The binder covers a patch of a response regulator from Emticicia where helices and their neighboring loops expose hydrophobic side chains, bordered by charged ones. It is a 78-residue minibinder that meets this surface mainly with its third and fourth helices.

Target: MKINNVWIIDDDKILTYVLKRMLASINVFENIEIFQNGKEAFNQLTKVLTERELLPDIILLDLNMPVMDGWQFLDEFERLDLDKKITLYIVSSSIDTQDHEKAANYTVVSDFLVKPIGKKQIEQLVADYTA

Starting binder: SLSLNQAREILRALAEASGSPAAARNARSDEGEKILRNFYRVYKEEGMTEEQAVEKLRAVVRQLKAWFAEEDEAEANQ

Every structure and every change in binding described here comes from a prediction, with nothing measured at the bench. The starting binder is the first running best.

## Design 1: F39L+W67D

The binder's Phe39 rests on the target's Ile14 and Val18, while Trp67 spreads across Met22, Ile26, Gly118, Lys119 and Ile122. The pair is predicted to impair binding severely, and no reliable pose emerges. Lost hydrophobic contact or a charge on a greasy patch could be responsible.

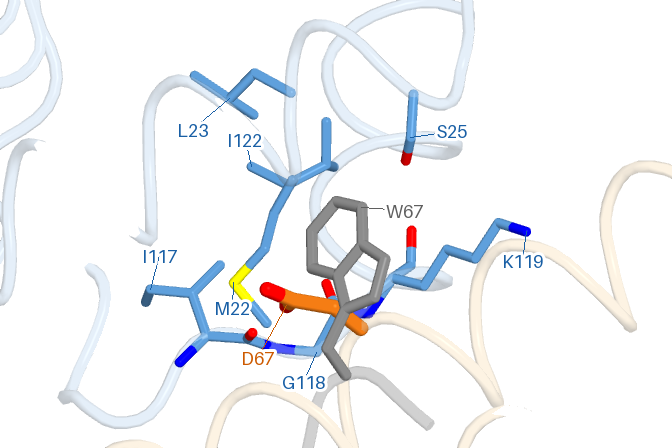
W67D (old side chain gray, new orange, target blue), laid onto the earlier pose near the target's Met22, Lys119 and Ile122. Here and below, any dashes link polar atoms that lie close in one sampled model; the text follows the consensus of the predictions, so the two can differ.

## Design 2: V42I

Val42, in binder helix 3, touches the target's Ile14. The mutation is predicted to be neutral. Isoleucine keeps that contact, and its extra carbon finds no new partner.

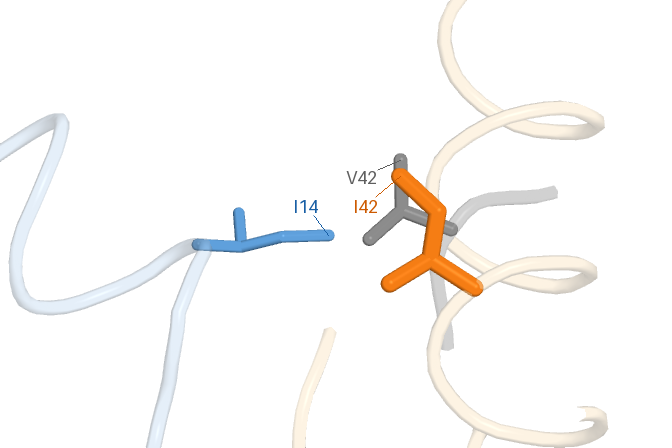
V42I beside the target's Ile14.

## Design 3: A17L+R62M

The binder's Ala17, in helix 1, has no consistent target contact, and Arg62 only grazes the target's Pro116. Predicted binding is essentially unchanged. Leu17 reaches the target's Arg21 and Met22, Met62 still grazes Pro116, and the binder's Ser18 gains a hydrogen bond to Arg21, all without evident benefit.

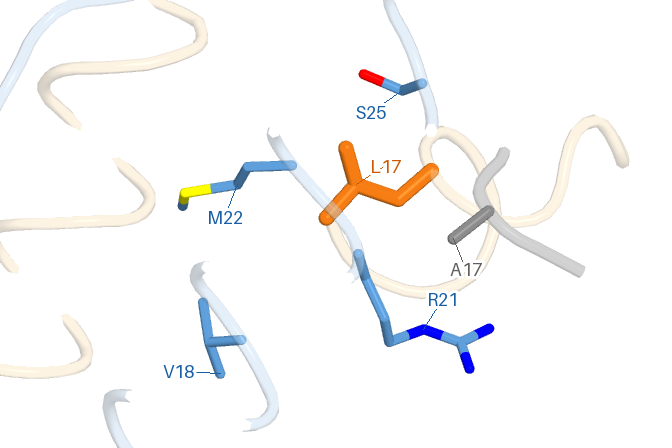
A17L with the target's Val18, Arg21, Met22 and Ser25.

## Design 4: Q63Y

Gln63, in binder helix 4, lies against the target's Leu15, Leu19, Met22, Pro116 and Ile117, and hydrogen-bonds to the Ile117 backbone. Tyrosine is inferior by the score. The ring reaches Lys115 but gives up Leu19, Met22 and the hydrogen bond, which glutamine's slim amide is probably better shaped to make.

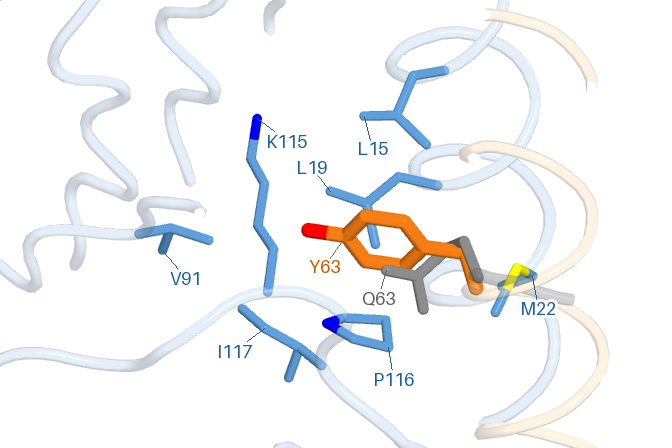
Q63Y among the target's Leu15, Lys115, Pro116 and Ile117.

## Design 5: L14Y+V60L

The binder's Leu14 makes no lasting target contact; Val60 sits on the target's Ile14 and Leu15. Together the mutations are predicted to be strongly deleterious, leaving no trustworthy pose. Either larger side chain might crowd the binder's core or the interface.

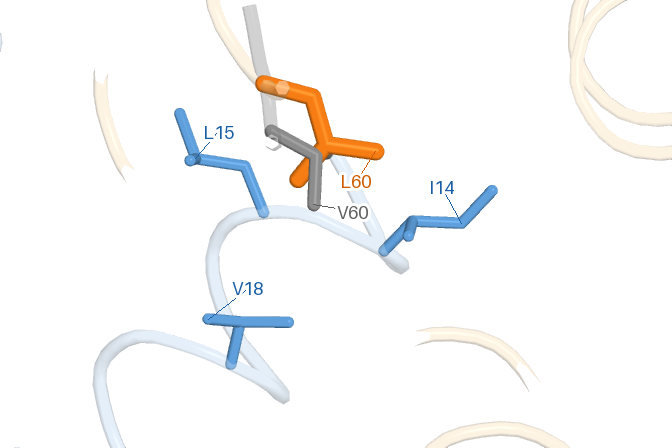
V60L near the target's Ile14, Leu15 and Val18.

## Design 6: E46D+V60T

The binder's Glu46 forms a salt bridge with the target's Lys13, and Val60 covers Ile14 and Leu15. This design is far inferior by the score and cannot be placed with confidence. Aspartate may fall short of the lysine, or threonine's hydroxyl may suit its nonpolar neighbors poorly.

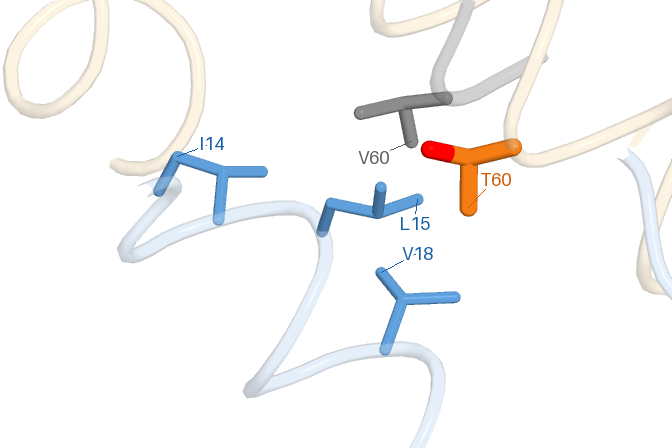
V60T laid onto the earlier pose by the target's Ile14, Leu15 and Val18.

## Design 7: A17Y

The binder's Ala17 has no regular partner on the target. Tyrosine is predicted to leave binding about where it was. It finds no stable contact either, suggesting a tolerant position at the margin.

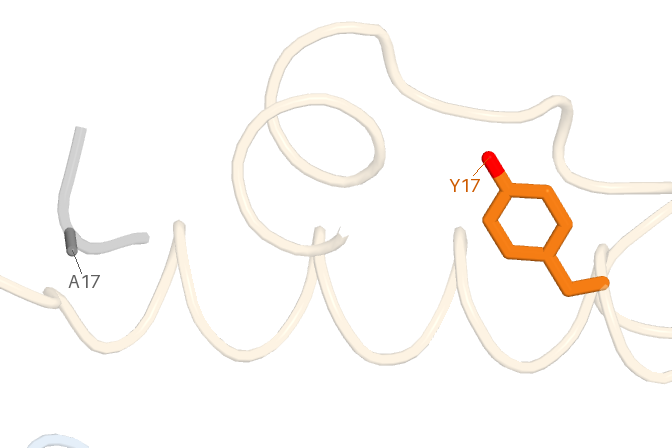
A17Y with the old binder laid onto the new pose and no target residue close enough to draw.

## Design 8: L14V+E70I

The binder's Leu14 has no steady target contact. Glu70 touches the target's Lys120 and hydrogen-bonds to its backbone, but also lies near the like-charged Glu123. The pair is predicted to improve binding and becomes the running best. Neither new residue holds a target contact. Relief of charge repulsion or altered packing within the binder could explain the gain, and neither mutation can claim it alone.

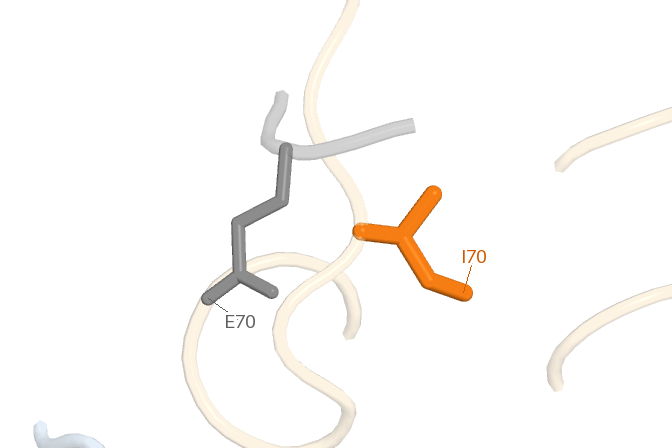
E70I with the old binder laid onto the new pose and no target residue in drawing range.

## Design 9: Q63W

The binder's Gln63 now touches the target's Leu15, Met22 and Pro116, still bonding to the Ile117 backbone. Tryptophan is predicted to impair binding. It reaches more widely, including the target's Leu19, Val91 and Lys115, but like tyrosine loses the hydrogen bond and Met22. Added surface apparently cannot compensate.

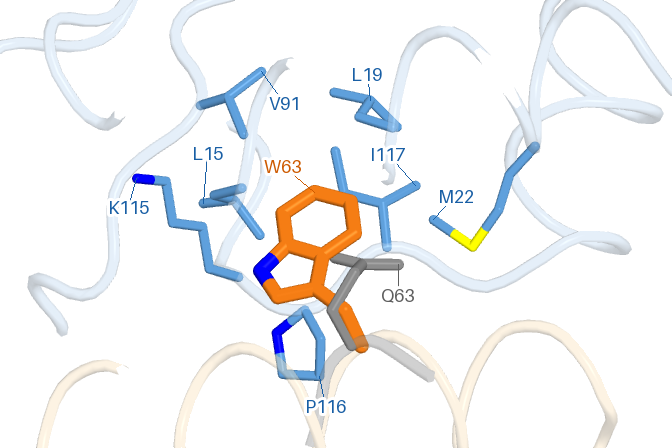
Q63W among the target's Leu15, Leu19, Val91, Lys115 and Pro116.

## Design 10: R62E+Q63R

The binder's Arg62 brushes the target's Pro116, while Gln63 holds the Ile117 backbone. The combination is predicted to be highly deleterious and yields no dependable pose. Arginine may fit badly in glutamine's largely hydrophobic niche, though the charge reversal next door could also contribute.

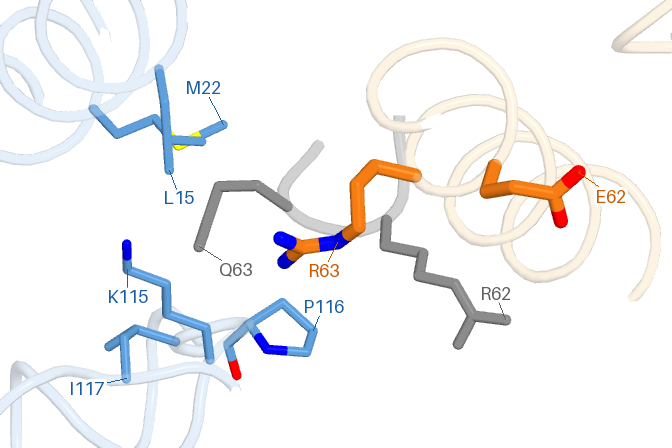
R62E+Q63R laid onto the earlier pose near the target's Leu15, Met22, Pro116 and Ile117.

## Design 11: E31D

Glu31, in binder helix 3, has no persistent target contact. Shortening it is predicted to impair binding. Aspartate gains no partner, and the binder's Phe39 loses a contact with the target's Tyr17. The local contacts offer no explanation, although aspartate generally favors helices less.

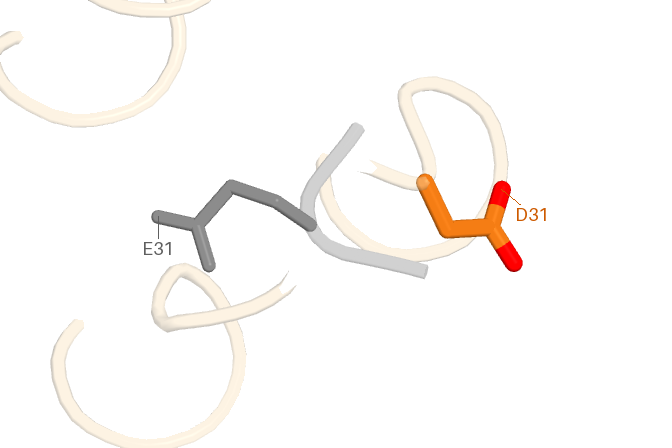
E31D, with no target residue near enough to draw.

## Design 12: W67M

The binder's Trp67 spans the target's Met22, Leu23, Ile26, Gly118, Lys119 and Ile122. Methionine is far superior by the score and joins L14V+E70I in the running best.

It touches only Met22 and Lys119, and the pose shifts. The binder's Glu31 gains a salt bridge with the target's Arg21, though Lys34 also nears that positive charge. On the binder, Phe39 loses the target's Tyr17 and Val18, and Tyr43 its hydrogen bond to Asp12. A slimmer, flexible, still hydrophobic side chain may let the whole binder settle more favorably.

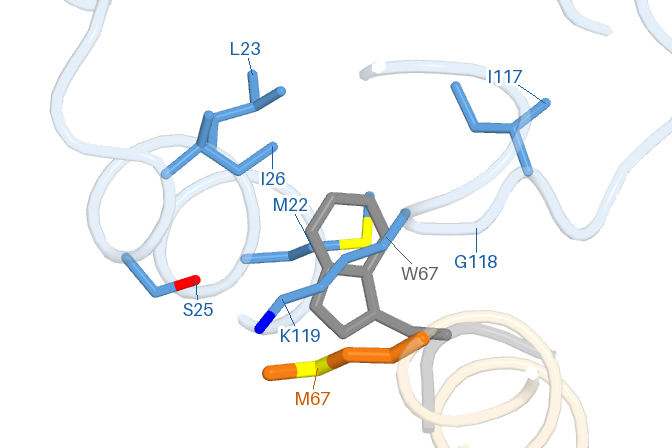
W67M with the target's Met22, Ile26, Gly118 and Lys119.

## Design 13: F39L

The binder's Phe39 now contacts only the target's Ile14. Leucine is predicted to impair binding drastically, and no credible pose remains. This time the mutation acts alone, suggesting that the ring supplies packing, against the target or within the binder, that leucine cannot.

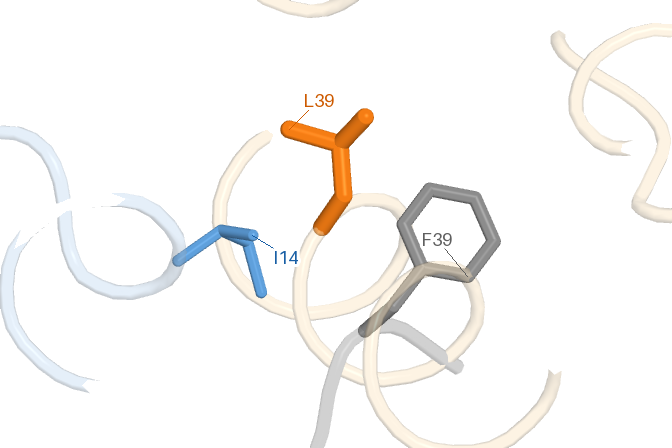
F39L next to the target's Ile14.

## Design 14: A69E

Ala69, in binder helix 4, makes no sustained target contact. Glutamate is predicted to be strongly deleterious. It touches the target's Lys119 without forming a salt bridge, while the binder's Lys34, Met48 and Ile70 lose contacts with the target's Arg21, Ile14 and Lys120, respectively. The new side chain seems to unsettle packing across the interface.

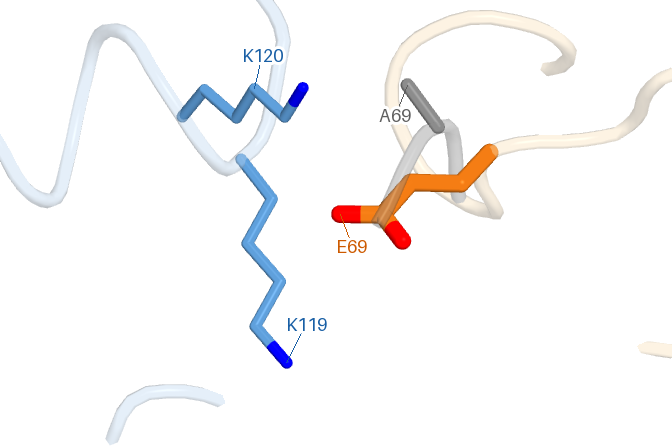
A69E beside the target's Lys119 and Lys120.

## Design 15: V42F

The binder's Val42 now lies against the target's Lys13 and Ile14. By the score, phenylalanine is much inferior. It keeps both partners, but the pose moves: the binder's Tyr43 regains its hydrogen bond to the target's Asp12, and Glu31 loses its salt bridge to Arg21. The ring is probably too bulky for the previous arrangement.

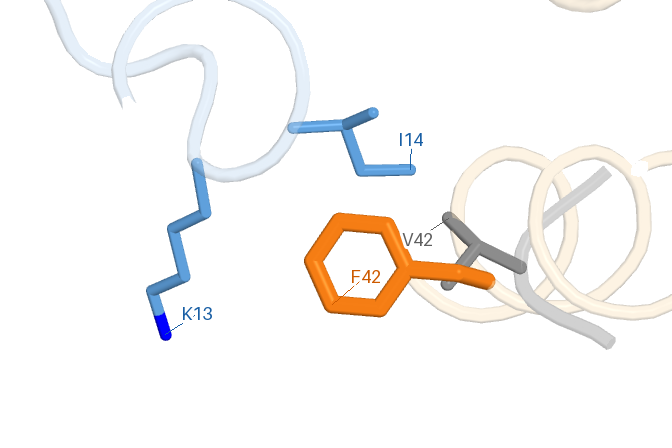
V42F by the target's Lys13 and Ile14, with the old binder laid onto the new pose.

## Design 16: V14L+M67W

Both mutations restore starting residues. The binder's Val14 has no firm target contact, and Met67 touches the target's Met22 and Lys119. The reversal is predicted to impair binding greatly. Leu14 skims the target's Val18, and Trp67 recovers a broad footprint. The pose shifts, again trading the Arg21 salt bridge for the Asp12 hydrogen bond. Design 12 makes tryptophan the likelier cause.

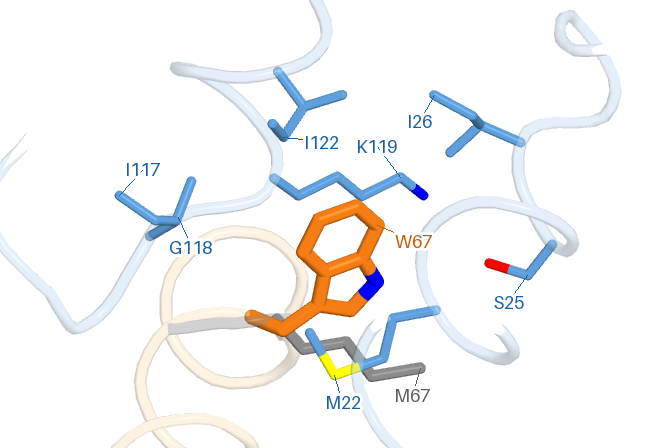
M67W against the target's Met22, Ile26, Gly118, Lys119 and Ile122.

## What this target wants

The best overall is design 12, L14V+W67M+E70I, which is far superior to the start by the score and has a confidently predicted interface.

Final binder: SLSLNQAREILRAVAEASGSPAAARNARSDEGEKILRNFYRVYKEEGMTEEQAVEKLRAVVRQLKAMFAIEDEAEANQ

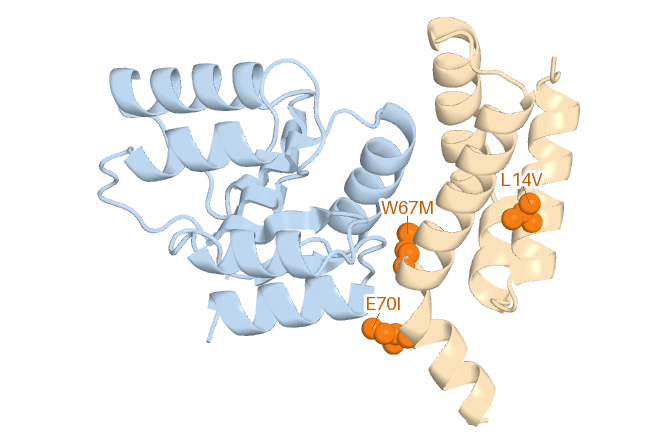
The final complex, with the target pale blue, the binder pale orange and side chains that differ from the start as orange spheres.

The predictions favor hydrophobic cover for the target's Ile14, with phenylalanine at binder position 39 and a modest side chain such as valine at 42. They favor glutamine at binder position 63, bonding to the target's Ile117 backbone, and methionine over tryptophan at 67, against Met22 and Lys119. Around the rim, the binder's Glu31, Glu46, Lys56 and Glu71 pair with the target's Arg21, Lys13, Asp12 and Lys119, respectively, though these bridges are not tested individually. The binder's Val14 and Ile70 are favored as a pair.

The predictions argue against aromatic rings at binder positions 42 and 63, leucine at 39, aspartate at 31 and glutamate at 69. Binder position 60 calls for caution, although it changes only alongside other mutations. On this surface, how the whole binder sits appears to matter more than how much any one side chain touches.